User: The target is a bacterial HicA-family addiction module toxin.

Target sequence: MTQLPLLSGREIIKTLARAGYYEVRQRGSHIRLRHKTRRPVTVPNYPTVSRGLLSKILRETEITVAEFADLL

Starting antibody Fv, numbered sequentially along each chain: VH: QVQLVQSGAEVKKPGASVKVSCKASGYTVTSRLIHWVRQAPGQGLEWIGYIALKKVFSYYNQKFKNRVTMTRDTSTSTAYMELSRLRSEDTAVYYCARYVRIGRGRYYAMAIWGQGTTLTVSS VL: DIQMTQSPSSLSASVGDRVTITCKASQSSYSSSSNGRNWYQQKPGKAPKLLIYAASNLQSGVPSRFSGSGSGTDFTLTISPVQAEDFATYYCQQPSFNTYTFGAGTKLELK

Here is the predicted structure of the unmutated complex.
Amino acid sequence: MTQLPLLSGREIIKTLARAGYYEVRQRGSHIRLRHKTRRPVTVPNYPTVSRGLLSKILRETEITVAEFADLL
Amino acid sequence: QVQLVQSGAEVKKPGASVKVSCKASGYTVTSRLIHWVRQAPGQGLEWIGYIALKKVFSYYNQKFKNRVTMTRDTSTSTAYMELSRLRSEDTAVYYCARYVRIGRGRYYAMAIWGQGTTLTVSS
Amino acid sequence: DIQMTQSPSSLSASVGDRVTITCKASQSSYSSSSNGRNWYQQKPGKAPKLLIYAASNLQSGVPSRFSGSGSGTDFTLTISPVQAEDFATYYCQQPSFNTYTFGAGTKLELK
């Protein structure tokens, strides 16, 4: 049984880029990402993103936890 | 030519534990996830959980979370699944499968399966 | 979490027939893309074999008589024409957030 990791916003964005996401704009600390076939998502560029917020990001992108772990 | 080779058949009594191994052999691709799936006689496929071979990351189906432990040995490219407090309904074939990127890295599927390990739990 | 309804549970077919097997997910989450919507074939005494990935893509080495389609919560496997070696059980799969549920299976019996 494993918890989601505590990651920075930049680490999450880098991992999502490996899944094919790309940055389209930034407003304040929030970075909007798009993908050719997946739902867009906004990632706050915090030094530490909560596990709850990472969970929300994965659900919005429809990336499974196993897929995210594979891309880290 | 990646193959998954599992340990041999096991016969256990109720209350015991079993540990099944799954070794990647041949042309090895590292840093992947191994899923475990079981199939009771005459029944369908039941997902147990997965373990990442590269990072310390595992997740278990809620049904098994208090009885299953998945571990790995990266030096031998081997994944293990241990099931404790065995019951007769744990009698099944246990498969490991690699969850791999496919279709130019865009998609995921269990494309590579071990041969299966038969577990019989009987008094 | 996600329930998969696979139908029919069994069917009989003759060589040359067209058969269709349907898989329906109970929720639309994780159904915006085709990723993870896979079909597996299993013959008695053998491990499952990947046939179709991402709803409609044939795995390498799978004959073109197998095809898949689908959108949203529903996706299908079609075998046309059925051959004698297609006698097997077929399983669908769709992942959710952190679960990887299989359909209950469809046994194709050659008659």

Expert: All structures and binding outcomes here are computed predictions, not laboratory measurements.

User: VH Ser58 hydrogen-bonds through its backbone to target Thr2. What does Ser58Ala do?

Expert: It scores below the start, which remains the working design. The bond survives, but VL Tyr30 loses contacts with target Arg59 and the Ile63 backbone. Nothing local explains the decline.

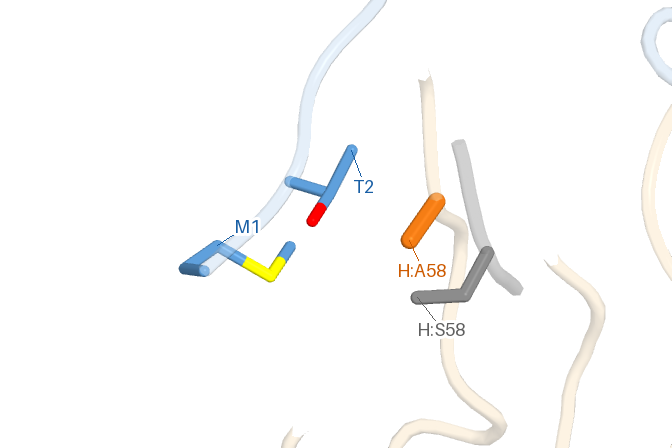
VH Ser58Ala, with the old side chain gray, the new one orange, and target Met1 and Thr2 blue. Throughout, dashed lines are the polar contacts of just the one model drawn; the text counts only contacts that most of the models share.

User: What about VH Tyr99Arg + VH Arg101His + VL Ser32Gln? Tyr99 rests against target Ala66 and Glu67, Arg101 grazes Asp70 and Leu71, and Ser32 hydrogen-bonds to Arg39 and Glu62.

Expert: The modelled interface deteriorates sharply. No reliable binding arrangement emerges, so no single edit can be blamed.

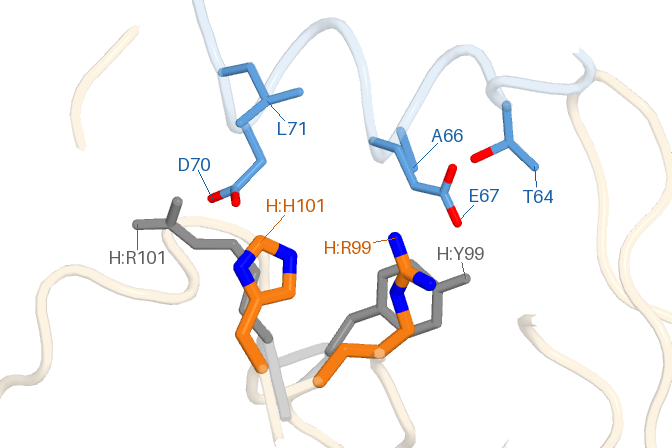
VH Tyr99Arg + Arg101His, laid onto the earlier pose near target Ala66, Glu67 and Asp70.

User: And VH Tyr108His + VL Asn35Arg + VL Tyr100Ile? Tyr108 contacts target Glu67 and Asp70, Asn35 bonds to Glu67, and Tyr100 to Thr64 and Ala66.

Expert: This is expected to reduce affinity. His108 keeps its contacts, and Arg35 forms a salt bridge with target Glu62 but approaches positively charged Arg38. Ile100 makes no lasting contact, a plausible cost.

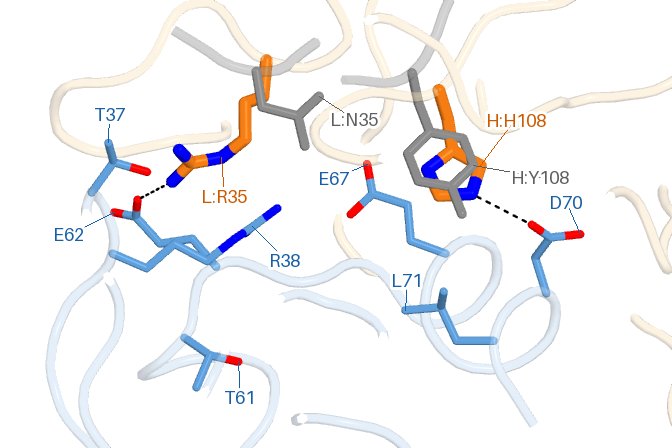
VH Tyr108His + VL Asn35Arg near target Arg38, Glu62, Glu67 and Asp70.

User: How does VH Arg106Leu + VL Tyr30Phe fare? Arg106 brushes target Arg38, while Tyr30 lies against Arg59 and Glu62 through Thr64 and bonds to the Leu58 and Ile63 backbones.

Expert: The modelled interface improves, making this the working design. Leu106 nestles against target Ala19, Arg38 and Ile63, and Phe30 keeps the packing without the hydrogen bonds. Replacing a positive charge near Arg38 with nonpolar contact may help, though neither edit is isolated.

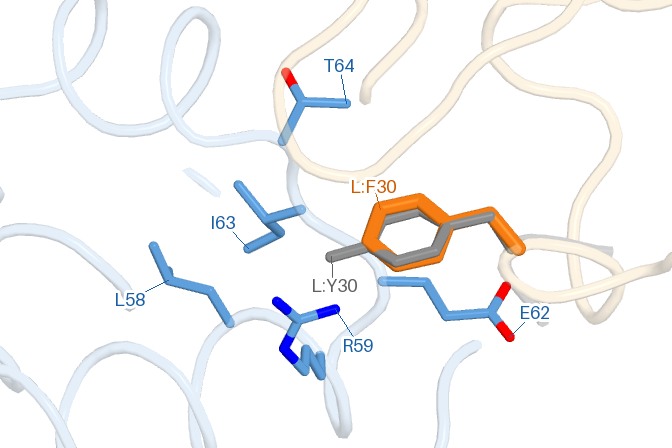
VL Tyr30Phe near target Leu58, Arg59, Glu62, Ile63 and Thr64.

User: VL Ser29 skims target Glu62, and VL Asn35 bonds to Glu67. What happens with Ser29His + Asn35His?

Expert: The mutant scores below the working design. His35 keeps the bond, but His29 finds no stable partner. VL Phe30 slips off target Arg59 and Ile63, suggesting a disturbed loop.

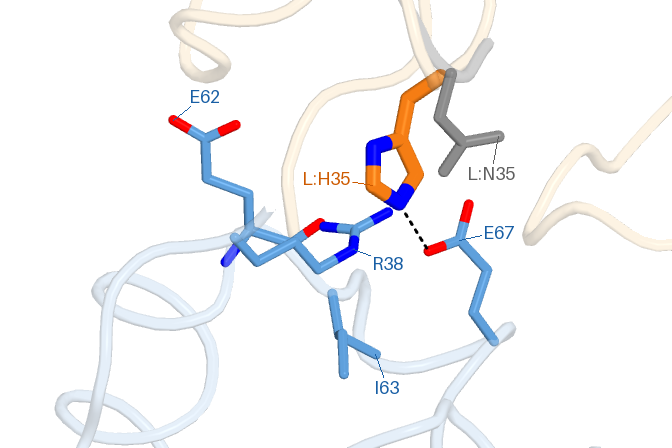
VL Asn35His near target Arg38, Glu62 and Glu67.

User: What of VH Phe57Leu + VH Tyr99Lys + VL Phe97Ser? Phe57 covers target Thr2 through Leu4, Val65 and Ala69; Tyr99 bonds to Glu67; Phe97 meets Ser55, Leu58, Arg59 and Val65.

Expert: Predicted affinity is greatly reduced, and the complex cannot be placed with confidence. Removing three aromatic rings probably sacrifices too much packing.

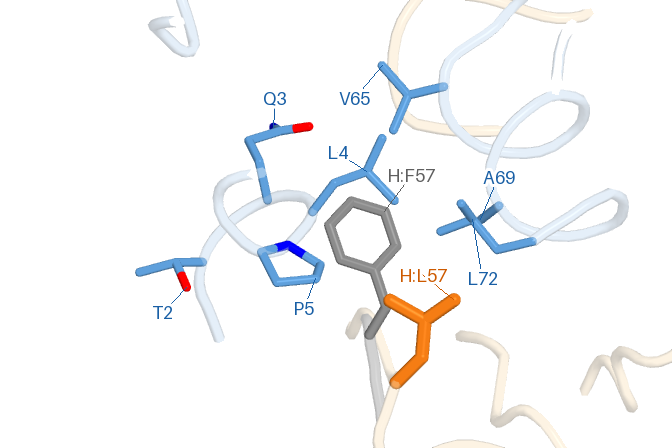
VH Phe57Leu near target Thr2, Leu4, Val65 and Ala69.

User: And VL Ser96Leu + Tyr100Phe? Ser96 grazes target Thr64, while Tyr100 hydrogen-bonds to it and touches Ala66.

Expert: The modelled interface deteriorates. Leu96 holds no contact, and Phe100 stays on target Ala66 without bonding to Thr64. The missing hydroxyl may matter, although leucine could contribute.

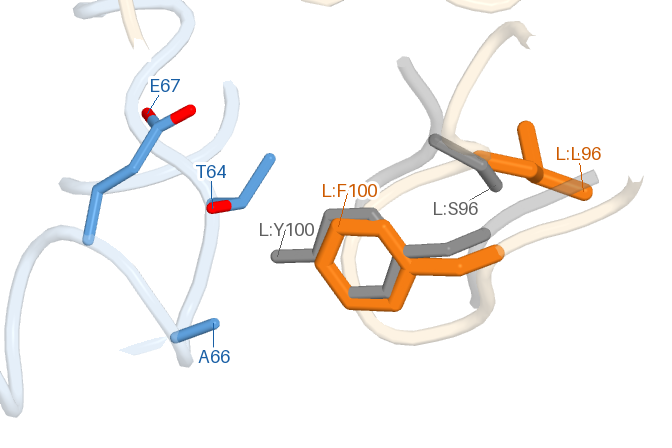
VL Ser96Leu + Tyr100Phe near target Thr64, Ala66 and Glu67.

User: What comes of VH Arg32Tyr + VH Leu106Gly + VL Ser34Lys? Arg32 contacts target Asp70, Leu106 covers Ala19, Arg38 and Ile63, and Ser34 has no regular partner.

Expert: It scores below the working design. Tyr32 and Lys34 do not engage, and Gly106 only skims target Arg38. Losing leucine's nonpolar surface is one likely cause.

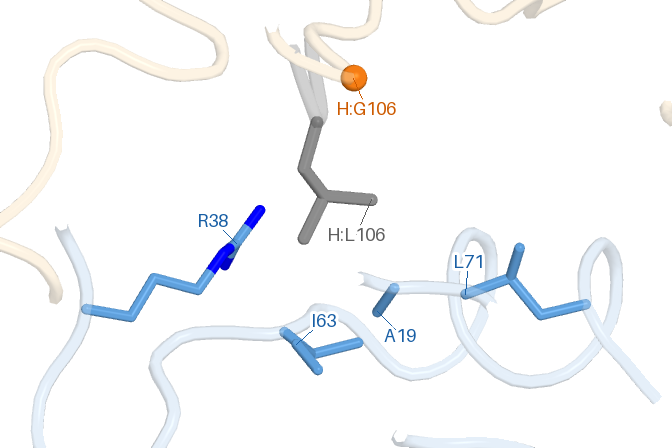
VH Leu106Gly near target Ala19, Arg38 and Ile63.

User: How about VH Leu33Val + VL Phe97Tyr + VL Tyr100Lys? Leu33 touches target Ala66, Tyr100 touches Thr64 and Ala66, and Phe97 covers Ser55, Leu58 and Arg59 while pairing backbones with Val65.

Expert: These edits are expected to reduce affinity. Val33 shifts to target Ala69 and Asp70, Tyr97 retains only packing against Arg59 and Val65, and Lys100 disengages. The weakened VL contacts may be responsible.

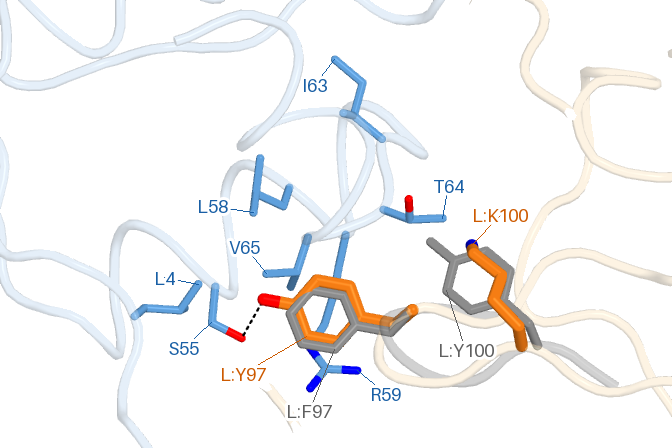
VL Phe97Tyr + Tyr100Lys near target Ser55, Leu58, Arg59, Thr64 and Val65.

User: VH Ala52 scarcely reaches target Ala69. What does Ala52His do?

Expert: It is expected to enhance affinity and joins the working design. His52 touches and hydrogen-bonds to target Asp70, while VH Arg32 lets go of it and VH Lys55 gains bonds to the target's Ala69 and Leu72 backbones. A longer side chain that donates a hydrogen bond apparently suits this acidic spot.

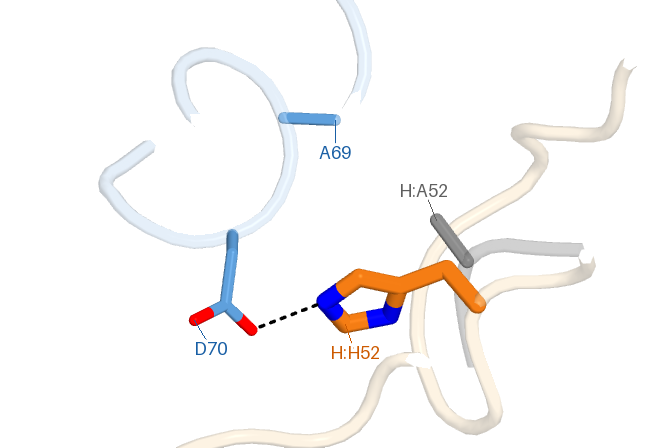
VH Ala52His near target Ala69 and Asp70.

User: And VH Val56His, where valine brushes target Thr2?

Expert: It scores about level, so valine stays. His56 bonds to target Thr2 through its backbone, suggesting the side chain adds little.

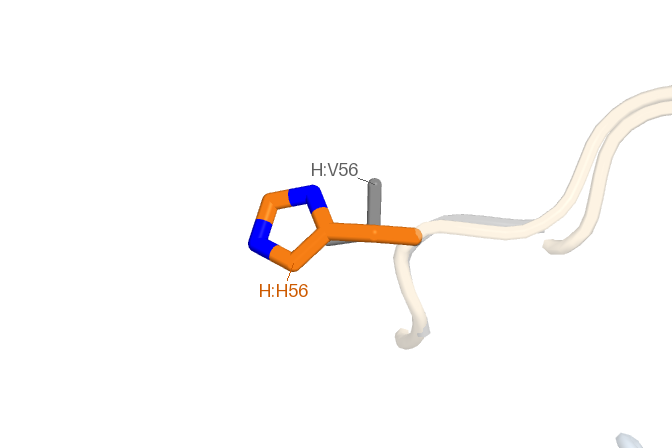
VH Val56His, with no target residue close enough to draw.

User: What about VH Tyr59Phe + VL Ser32Phe + VL Ser96Pro? Tyr59 rests on target Met1, Ser32 bonds to Glu62, and Ser96 grazes Thr64.

Expert: The modelled interface deteriorates severely. Phe59 keeps target Met1, but Phe32 hardly reaches Glu62 and Pro96 has no lasting contact. Lost hydrogen bonds and a proline-constrained loop could both contribute.

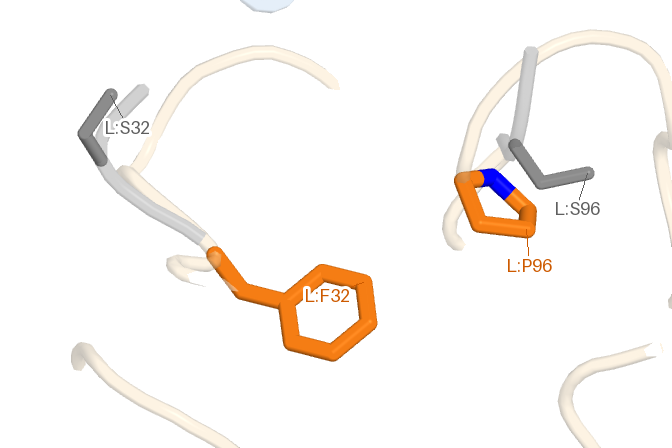
VL Ser32Phe + Ser96Pro, with the old binder laid onto the new pose and no target residue near enough to draw.

User: VL Asn35 bonds to target Glu67, while VL Gly36 has no consistent contact. How does Asn35Arg + Gly36Tyr fare?

Expert: The pair scores below the working design. Arg35 reaches target Thr37, Arg38 and Glu62, and Tyr36 reaches Glu62, Thr64 and Glu67. Repulsion from Arg38 or strain from replacing glycine might outweigh these gains.

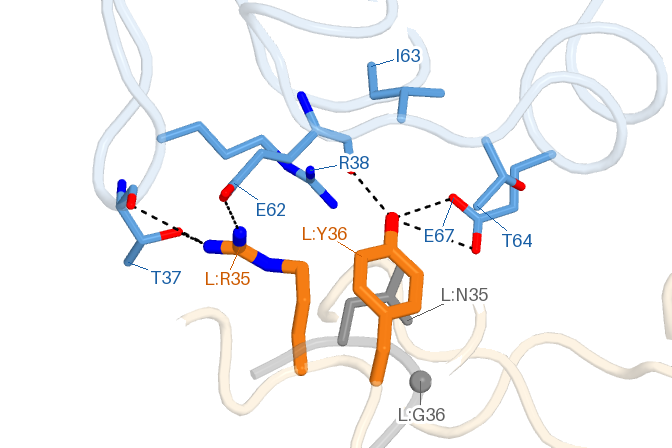
VL Asn35Arg + Gly36Tyr near target Thr37, Arg38, Glu62 and Glu67.

User: And VH Tyr50Arg + VH Leu106Ile + VL Pro95Gln? Tyr50 touches target Ala66, Leu106 covers Ala19, Arg38 and Ile63, and Pro95 skims Thor64.

Expert: A large reduction in affinity is expected. Arg50 keeps target Ala66 and Gln95 engages Thr64 and Glu67, but Ile106 loses packing against Arg38 and Ile63. Its different branching, or a charge beside nonpolar Ala66, may fit poorly.

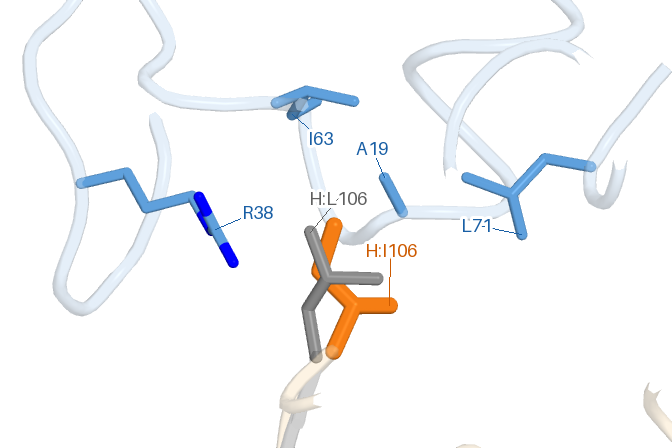
VH Leu106Ile near target Ala19, Arg38 and Ile63.

User: What does VL Asn35Arg do alone, replacing the asparagine bonded to target Glu67?

Expert: Predicted affinity is essentially unchanged, and asparagine stays. Arg35 lies against target Arg38 and Glu62. The earlier pair's decline therefore probably involves VL Tyr36, alone or together with the arginine.

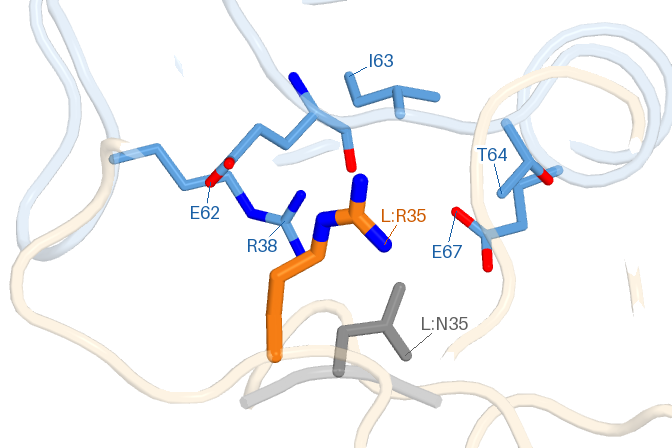
VL Asn35Arg near target Arg38, Glu62 and Glu67.

User: VH Ser58 holds target Thr2 through its backbone. What about Ser58Val?

Expert: The modelled interface holds steady, and serine remains. Valine keeps the same bonds. It may favor an extended backbone more than alanine does, though those mutants have different backgrounds.

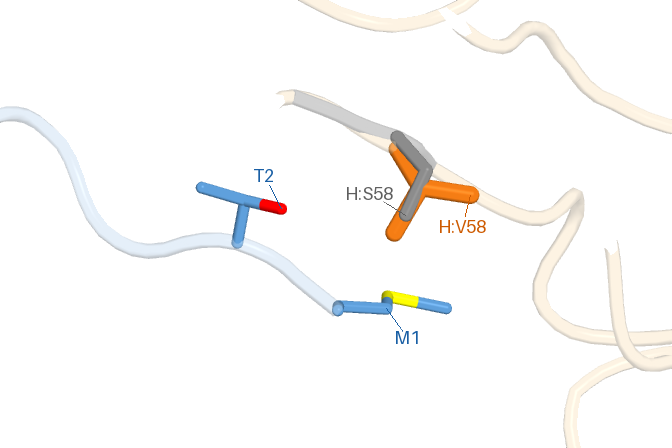
VH Ser58Val near target Met1 and Thr2.

User: What happens with VH Phe57Ile + VL Ser31Leu + VL Pro95Val? Phe57 touches target Thr2, Pro5, Ala69 and Leu72, Ser31's backbone bonds to Glu62, and Pro95 grazes Thr64.

Expert: This mutant scores above the working design and replaces it. Ile57 settles against target Gln3, Leu4 and Ala69, while Leu31 and Val95 keep the old contacts. VL Ser32 gains target Arg39, and VL Ser33 trades a bond to Arg38 for one to Glu62. Either region could account for the gain.

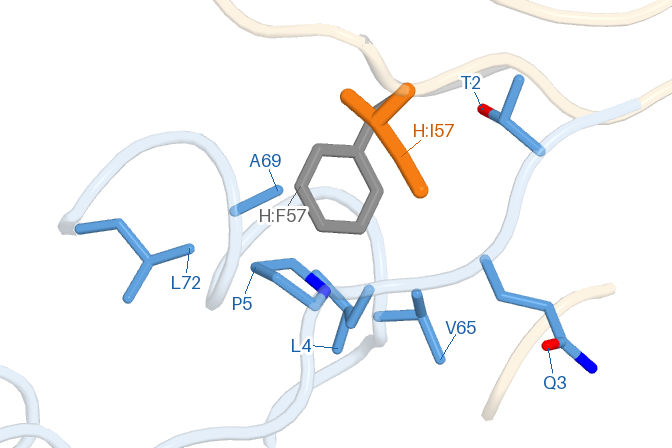
VH Phe57Ile near target Gln3, Leu4, Pro5 and Ala69.

User: And VL Leu31Ser + Asn35Arg? Leu31's backbone bonds to target Glu62, and Asn35 contacts Arg38 and Glu67.

Expert: It scores far below the working design. Both new side chains bond to target Glu62, and Arg35 forms a salt bridge with Glu67 but sits near Arg38. VH Tyr99 loses target Glu67, so competition and repulsion may contribute, as may losing leucine.

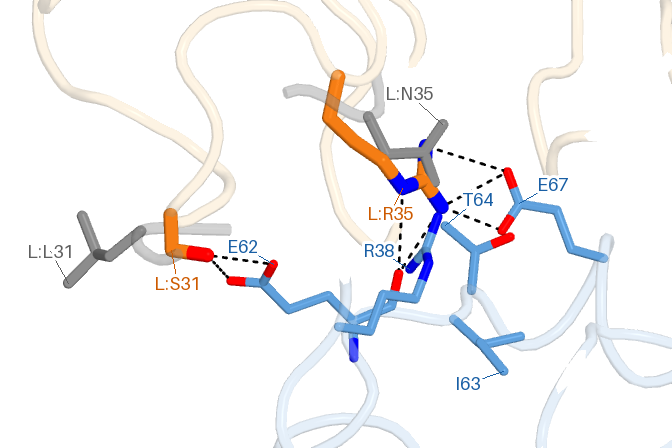
VL Leu31Ser + Asn35Arg near target Arg38, Glu62 and Glu67.

User: Which design is best overall?

Expert: The one carrying VH Ala52His + Phe57Ile + Arg106Leu and VL Tyr30Phe + Ser31Leu + Pro95Val. It scores far above the start, with a confidently modelled interface.

Its sequence: VH: QVQLVQSGAEVKKPGASVKVSCKASGYTVTSRLIHWVRQAPGQGLEWIGYIHLKKVISYYNQKFKNRVTMTRDTSTSTAYMELSRLRSEDTAVYYCARYVRIGRGLYYAMAIWGQGTTLTVSS VL: DIQMTQSPSSLSASVGDRVTITCKASQSSFLSSSNGRNWYQQKPGKAPKLLIYAASNLQSGVPSRFSGSGSGTDFTLTISPVQAEDFATYYCQQVSFNTYTFGAGTKLELK

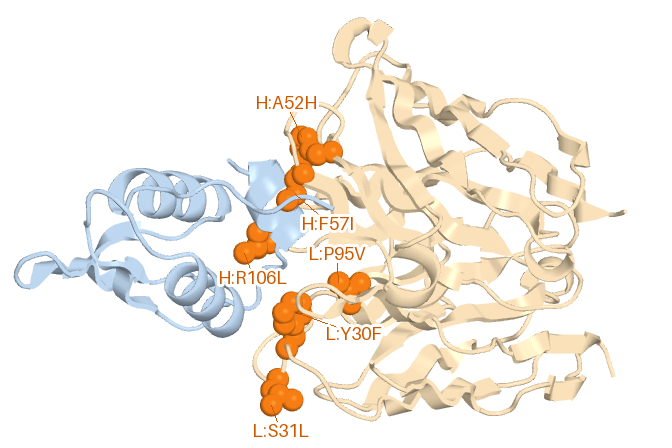
The final complex, with the target pale blue, the binder pale orange and changed side chains as orange spheres.

User: What does this target want from a binder?

Expert: The predictions favor hydrogen-bond donors around the target's acidic residues: VH His52 and Tyr108 at Asp70, VH Tyr99 and VL Asn35 at Glu67, and VL Ser32 and Ser33 at Glu62.

They also favor nonpolar packing: VH Leu106 against target Ala19 and Ile63, VH Ile57 against Leu4 and Ala69, VL Phe30 against Glu62 and Thr64, and VL Phe97 against Leu58 and Val65. Target Thr2 is held by the VH backbone at positions 56 and 58.

Mutants that replace VH Tyr99, VH Leu106, VL Ser32, VL Phe97 or VL Tyr100 are disfavored, and adding arginine or lysine brings no predicted gain, even when salt bridges form. Most of this rests on combined edits; only VH His52 has a predicted benefit shown on its own.